The target is a dihydrodipicolinate synthase family protein from an unclassified Mesorhizobium.

Target sequence: MIYNNPIAYGVDVTPAILRTLEDVEQIICIKEESGDIRRVTDLYNEFGDRFAVFCGVDDLILESLALGVTGWVSGMTNAWPEECVRIFELGQTGKFAEALQLYRIMTPAFHLDTSVKLVQYIKLAEHLVYGAPEWTRAPRLPLAGEERERVVSVINNTIASLSKRNSEAA

Starting minibinder: GVREVRVEFIDADGNERTALFEIEPLPTTDPDVGIMKVRVFYDDGDERSFAVIFAGDLREALENDDDFMDADGNPNIVFSS

Structure prediction before any mutation:
Amino acid sequence: MIYNNPIAYGVDVTPAILRTLEDVEQIICIKEESGDIRRVTDLYNEFGDRFAVFCGVDDLILESLALGVTGWVSGMTNAWPEECVRIFELGQTGKFAEALQLYRIMTPAFHLDTSVKLVQYIKLAEHLVYGAPEWTRAPRLPLAGEERERVVSVINNTIASLSKRNSEAA
Amino acid sequence: GVREVRVEFIDADGNERTALFEIEPLPTTDPDVGIMKVRVFYDDGDERSFAVIFAGDLREALENDDDFMDADGNPNIVFSS
């Protein structure tokens, strides 16, 4: 069954809107991406366990795990799947001090999570990490110029910091 | 692995749209954590790519469900049957 979701177009999903959806049994998860971490516990206080709450903001994932989210919808995980799964594993099991070491390395890249050019940023990260194609389909233009140089610098610093961490752990 | 799901939806302007979702479950070493890669190909040629990481008890609902409601990274709804 396909359920269309017009709520997703930049509209804050309020408790009143969620109450209208509470009886729609096909909806089992909510992606929280308002940028306000306090919304996670507000959702659990209002609806109990009716909805699984997923983090939708990469640079709030560890905080969200501490508040009981059970999933993460993530763009930058495409470039760093092992690291992002590791952050999730550690946070889910309450190993926050260990998770934080990796999370602090990742957050500069996670801050690139912007709605306008996120596809281009994710493709660039995949290109730099794995050599994946950077092309985007029209009408979406690829990154260029000073913006591309800034994003490349952030991603390369992340790659270098991960390499250093992995060498020190060996 | 890779599953394909066709989704019909109405955009913010009220236009009927379609998208193709490609879903690839990835292995993890911890059975308490799942991951799937999702690619979305819209009818206007636009595309999105993201991953969903989830608690392992949600695996059946997320990996085996043939229906999607919204996985394009917009706020607040994650797919079930």
């Amino acid at each position: 069954m396909i359920y269309n979701n017009p709520i997703a177009y930049g509209v804050d999903v309020t408790p009143a809107i969620l109450r209208t959806l509470e009886d729609v049994e096909q909806i089992i998860c909510i992606k929280e991406e308002s940028g306000d971490i306090r919304r996670v516990t507000d959702l659990y206080n209002e609806f109990g366990d009716r909805f699984a709450v997923f983090c939708g903001v990469d640079d709030l994932i560890l905080e969200s795990l501490a508040l009981g989210v059970t999933g993460w919808v993530s763009g930058m995980t495409n470039a760093w799947p092992e690291e992002c799964v590791r952050i999730f594993e550690l946070g889910q099991t309450g190993k926050f001090a260990e998770a934080l070491q990796l999370y602090r390395i990742m957050t500069p890249a996670f801050h690139l999570d912007t709605s306008v050019k996120l596809v281009q940023y994710i493709k660039l990260a995949e290109h730099l990490v794995y050599g994946a194609p950077e092309w985007t389909r029209a009408p979406r233009l690829p990154l260029a110029g000073e913006e591309r140089e800034r994003v490349v610098s952030v991603i390369n610093n992340t790659i270098a910091s991960l390499s250093k961490r992995n060498s020190e752990a060996a | 692995g890779v599953r394909e799901v066709r989704v019909e939806f109405i955009d913010a302007d009220g236009n009927e749209r379609t998208a193709l979702f490609e879903i690839e479950p990835l292995p993890t070493t911890d059975p308490d954590v799942g991951i799937m890669k999702v690619r979305v190909f819209y009818d206007d040629g636009d595309e999105r790519s993201f991953a969903v990481i989830f608690a392992g008890d949600l695996r059946e609902a997320l990996e085996n469900d043939d229906d999607f409601m919204d996985a394009d990274g917009n706020p607040n709804i994650v797919f079930s049957s």

All structures and binding changes here are a computational model's predictions, not measurements.

## Round 1

The binder replacements are D30S, E47K and F54M. D30 lies against the like-charged target E89, E47 forms salt bridges with target K123 and R137, and F54 touches the target's own F54. Predicted affinity turns out lower, so the starting design remains the current lead. S30 hydrogen-bonds to target E89 and M54 keeps its contact, but K47 loses the bridges. A lysine near basic residues is a plausible liability.

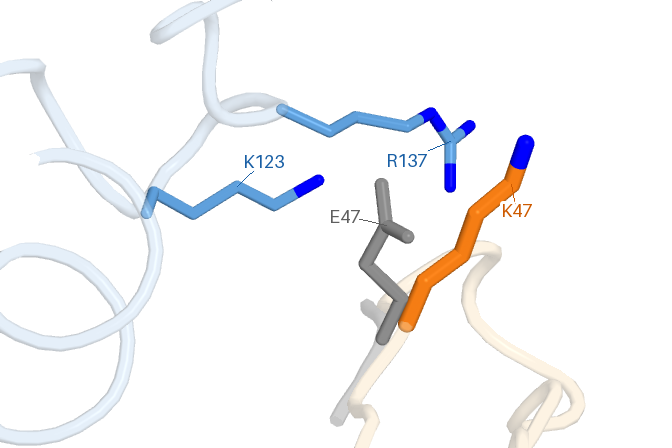
E47K beside target K123 and R137, with the old side chain gray, the new one orange and target residues blue. Dashes in these pictures mark polar contacts in a single prediction; the description keeps to bonds found in a majority of the models.

## Round 2

I10T and I77V replace residues that graze target Y9 and C29, respectively. The variant is predicted to bind about as well as the current lead. Neither new residue holds a steady contact, and there was probably little to lose.

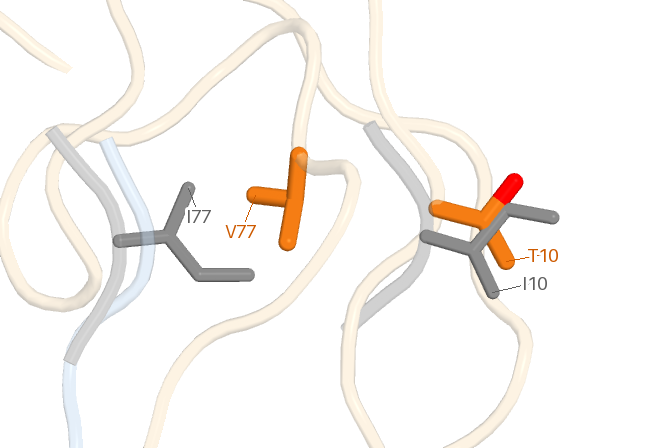
I77V and I10T, with the old binder laid onto the new pose and no target residue near enough to draw.

## Round 3

I77V returns with A12M and A51T. A12 brushes target Y9, while A51 pairs its backbone with target S74 and rests on T77. The combination is affinity-neutral in the model. T51 adds hydrogen bonds to target N78, M12 reaches Y9, and V77 meets I28 and C29. Binder I35 leaves target V85, which may offset these gains.

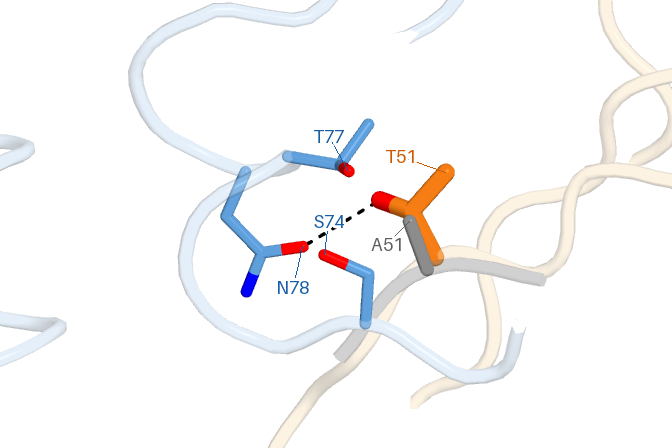
A51T with target S74, T77 and N78.

## Round 4

A51L and F54T change the residues against target T77 and F54. With them, the binder is predicted to grip much worse. L51 extends to target N78 and P81, and T54 keeps its contact, but the pose shifts and binder I53 loses target T77. Leucine may be too bulky here, though F54T could also be responsible.

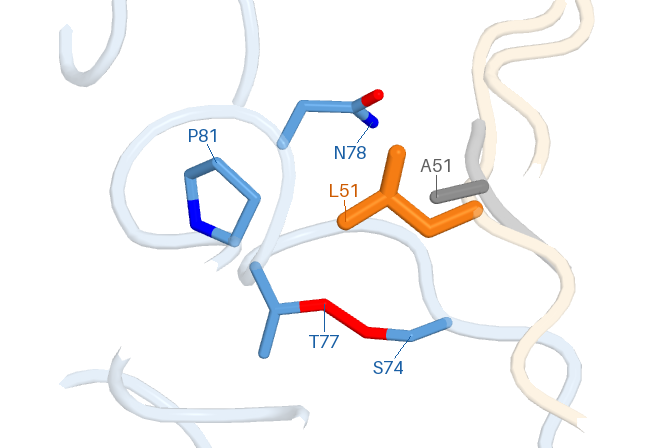
A51L with target S74, T77, N78 and P81.

## Round 5

Next come S49N and F79L. S49 hydrogen-bonds to target N78, and F79 has no steady partner. Computed affinity stands level with that of the current lead. N49 keeps a hydrogen bond to target N78, now involving backbone, and L79 reaches Y3. One polar link apparently substitutes for another.

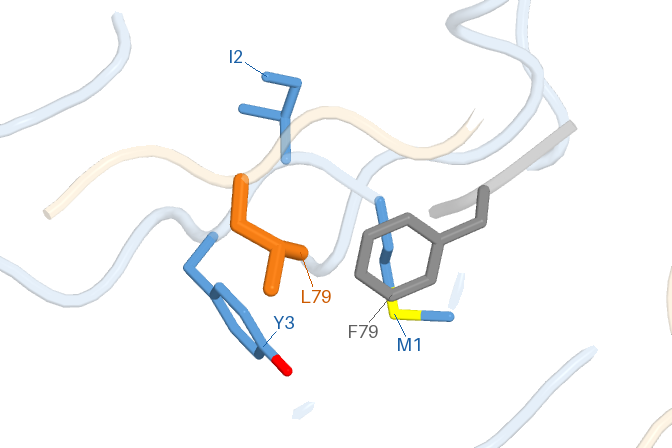
F79L near target M1, I2 and Y3, with the old binder laid onto the new pose.

## Round 6

E8D, E47A and L62E alter a faint contact with target N4, the bridges to K123 and R137, and packing against F54. The model says they greatly weaken the interface. None of the new residues holds a firm contact, and binder L58 also leaves target F54. Introducing a charge into this hydrophobic cluster is a likely cost, alongside the lost bridges.

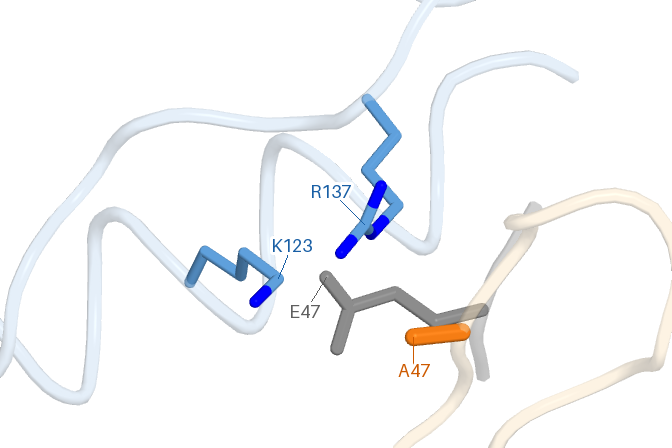
E47A with target K123 and R137.

## Round 7

The replacements are T29G, D46E and L58P. T29 skims target E89, D46 bridges to R140, and L58 sits on F54. Predicted affinity turns out far lower. E46 keeps the bridge, but G29 and P58 have no steady contacts, and binder L62 loses target F54. Proline probably disturbs the helix that carries both leucines.

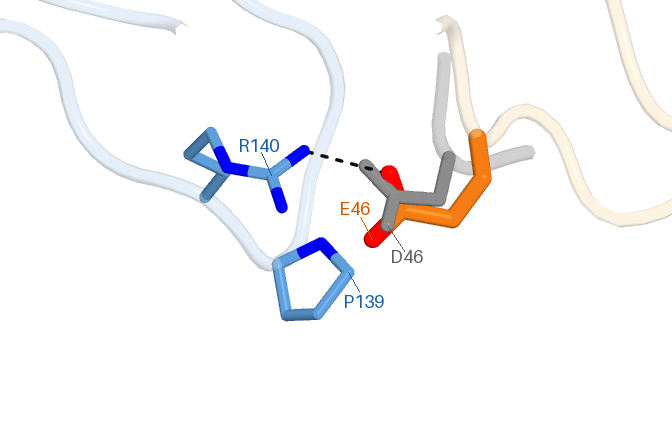
D46E with target P139 and R140.

## Round 8

This round tests V33N, I53T and A55V. V33 touches target F88 and E89, and A55 pairs with T70. I53 pairs with target W72 and nestles among W72, T77, C84, V85 and F88. The variant is a much weaker predicted binder than the current lead. Backbone pairing survives, N33 hydrogen-bonds to target Q92, and V55 adds F88 and Q92, but T53 packs only against F88. Threonine is probably too small and polar for this largely hydrophobic pocket.

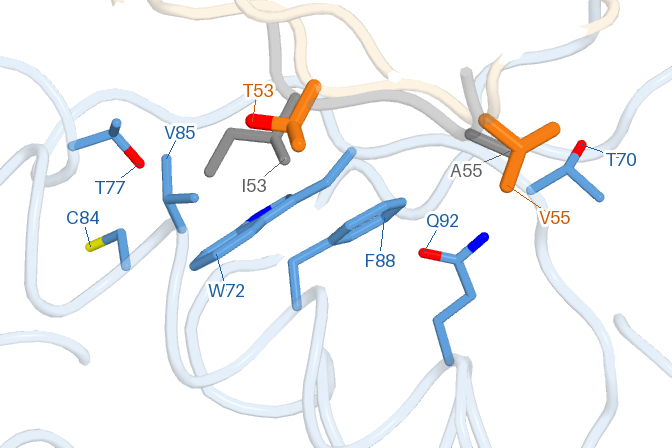
I53T and A55V with target T70, W72, T77, C84, V85, F88 and Q92.

## Round 9

E47Q, I53F and S80H change the glutamate bridging target K123 and R137, the pocket isoleucine, and a serine without steady contacts. The set is affinity-reducing in the model. Q47 loses the bridges, H80 grazes target Y3, and F53 touches the same pocket residues as isoleucine. The pose shifts, perhaps to accommodate the ring.

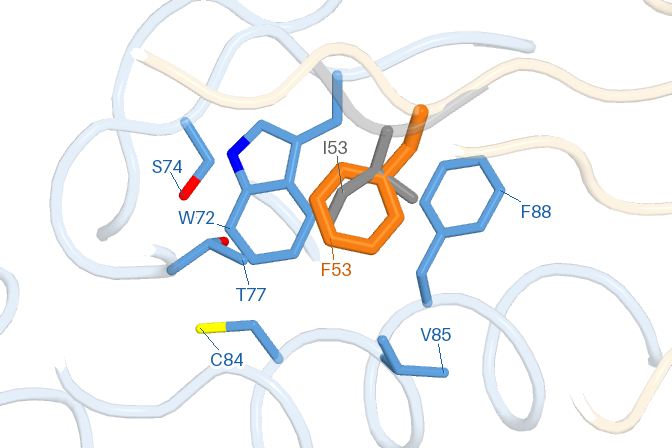
I53F with target W72, S74, T77, C84, V85 and F88.

## Round 10

E47Q now joins D30Y and D67E. E47 bridges to target K123 and R137, D30 faces E89, and D67 has no steady partner. The binder is expected to grip about the same. Q47 and E67 make no steady contacts, while Y30 lies on target V85 and E89. Either the bridges matter only modestly, or tyrosine compensates by adding packing and removing repulsion.

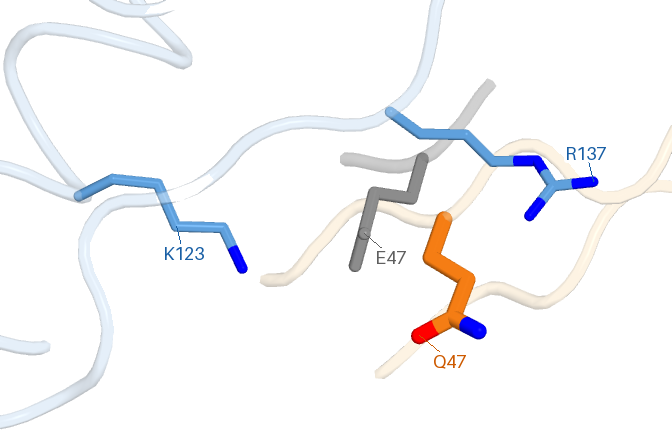
E47Q with target K123 and R137.

## Round 11

I35L changes a strand residue resting on target V85, and F68A a helix residue with no steady target contact. Predicted affinity stands above that of the current lead, so both are carried forward. L35 still touches target V85, and A68 remains unengaged. The pose shifts, but these contacts do not explain the gain.

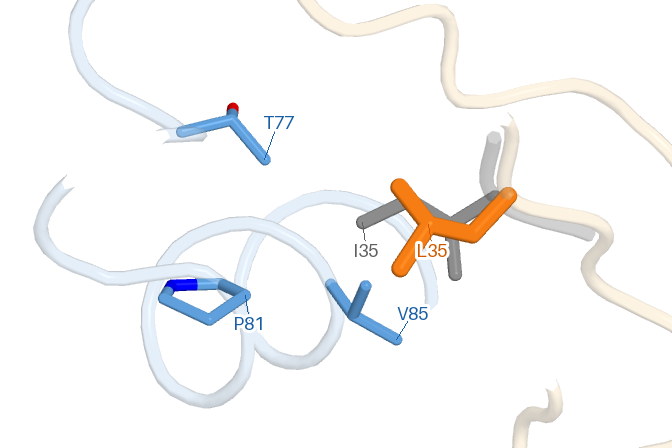
I35L with target T77, P81 and V85.

## Round 12

The replacements are S49A, L58I and D70E. S49 hydrogen-bonds to target N78, L58 contacts F54, and D70 has no steady partner. The model says the interface weakens. I58 keeps target F54 and adds I28, E70 stays unengaged, and A49 loses the hydrogen bonds. That loss may contribute, as may isoleucine's poorer fit to a helix.

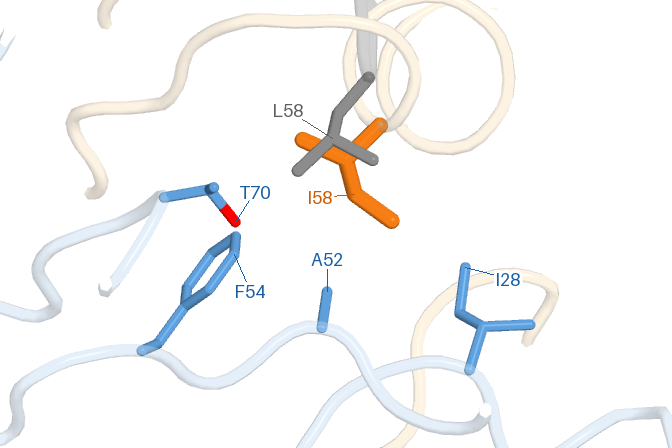
L58I with target I28, A52, F54 and T70.

## Round 13

Next are F54I, A55G and F79Y. In the current lead, F54 touches target F54, A55 touches T70, and F79 now lies on I7 and V73. Computed affinity turns out lower. I54 keeps its contact, G55 retains only backbone pairing, and Y79 merely grazes target V13 and K31. Binder L62 also leaves target F54, so reduced hydrophobic packing is a likely cause.

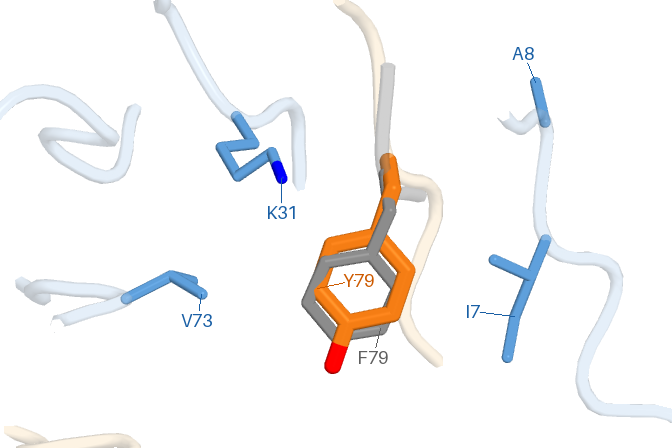
F79Y with target I7, A8, K31 and V73.

## Round 14

This round tests D32E, A51S and D70S. D32 has a backbone hydrogen bond with target Q92, A51 contacts S74 and T77, and D70 is unengaged. The variant is a stronger predicted binder and becomes the current lead. E32 and S51 keep those contacts, S51 adds hydrogen bonds to target N78, and S70 gains one to Y3. As the pose shifts, binder R6 pairs its backbone with target M1 and Y3. This added pairing may explain the gain, since threonine at 51 also reached target N78 in round 3 without a net benefit.

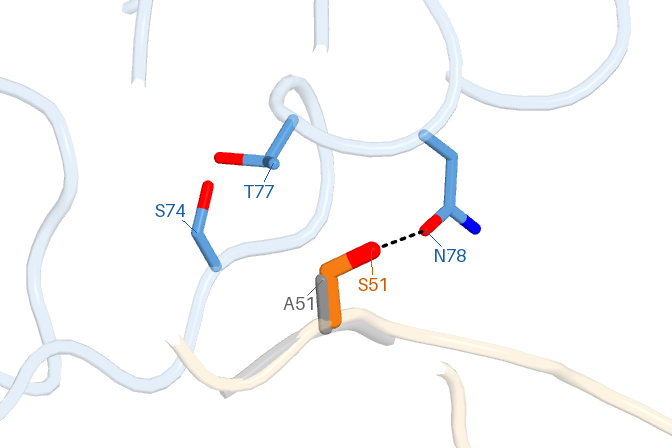
A51S with target S74, T77 and N78.

## Round 15

D46G, I53V and F54Q alter the bridge to target R140, the pocket isoleucine, and a ring that now only brushes target F54, T70, G71 and F88. The set sharply reduces modelled affinity. Q54 contacts target F54, but G46 loses the bridge and V53 loses T77, C84 and V85. Binder R6 also comes unpaired. Like threonine, valine probably underfills the pocket.

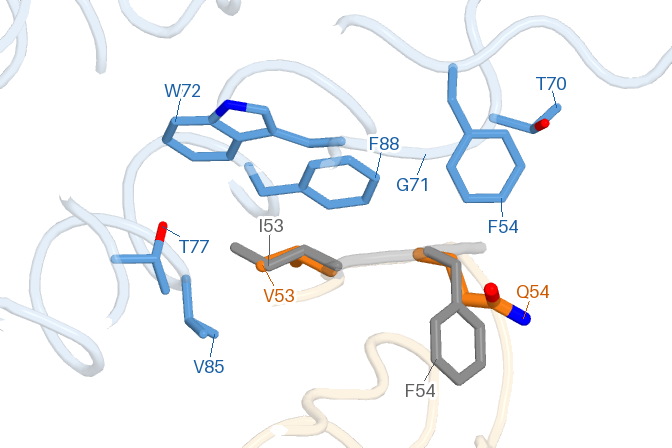
I53V and F54Q with target F54, T70, G71, W72, T77, V85 and F88.

## Round 16

T29E replaces a residue with no steady contact, and A55P one whose backbone pairs with target T70. The binder is predicted to grip far worse. Neither new residue engages the target, and binder R6 loses its pairing. Proline lacks an amide hydrogen and fits strands poorly, making it the likelier cause.

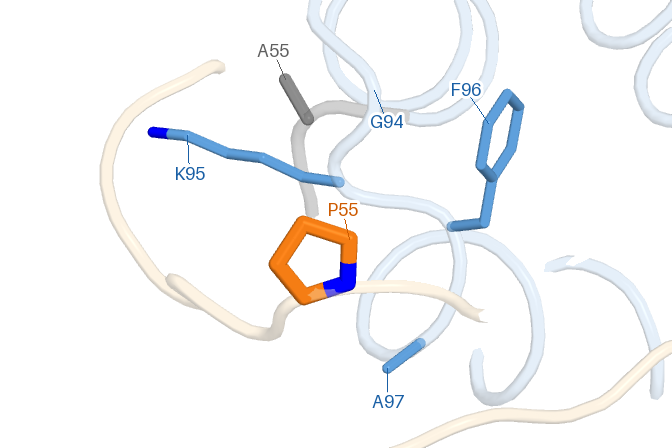
A55P near target G94, K95, F96 and A97, with the old binder laid onto the new pose.

## What the target favors

The best predicted design comes from round 14 and carries D32E, I35L, A51S, F68A and D70S.

Final sequence: GVREVRVEFIDADGNERTALFEIEPLPTTDPEVGLMKVRVFYDDGDERSFSVIFAGDLREALENDDDAMSADGNPNIVFSS

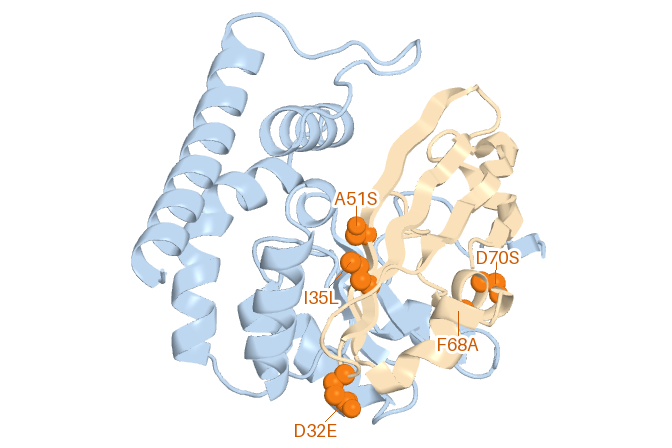
The final complex, with the target pale blue, the binder pale orange and changed side chains as orange spheres.

The predictions favor a binder that pairs strands with this target. Binder positions 51, 53 and 55 bond to the backbone of target S74, W72 and T70, while positions 6, 8 and 10 pair with the stretch from target M1 to Y9.

Isoleucine is the favored occupant of the pocket at binder position 53, with V33 and L35 covering target F88 and V85 nearby. Binder leucines 58 and 62 suit target F54, and small polar residues at 49 and 51 suit target N78. Acidic residues at 46 and 47 complement target R140 and R137, although the charge at 47 can be lost without a net predicted cost.

The predictions disfavor proline at binder positions 55 and 58, smaller or aromatic residues at 53, leucine at 51, lysine at 47 and charge at 62. Every variant replacing binder F54 also fares worse. Because replacements always come in groups, each of these preferences remains an inference.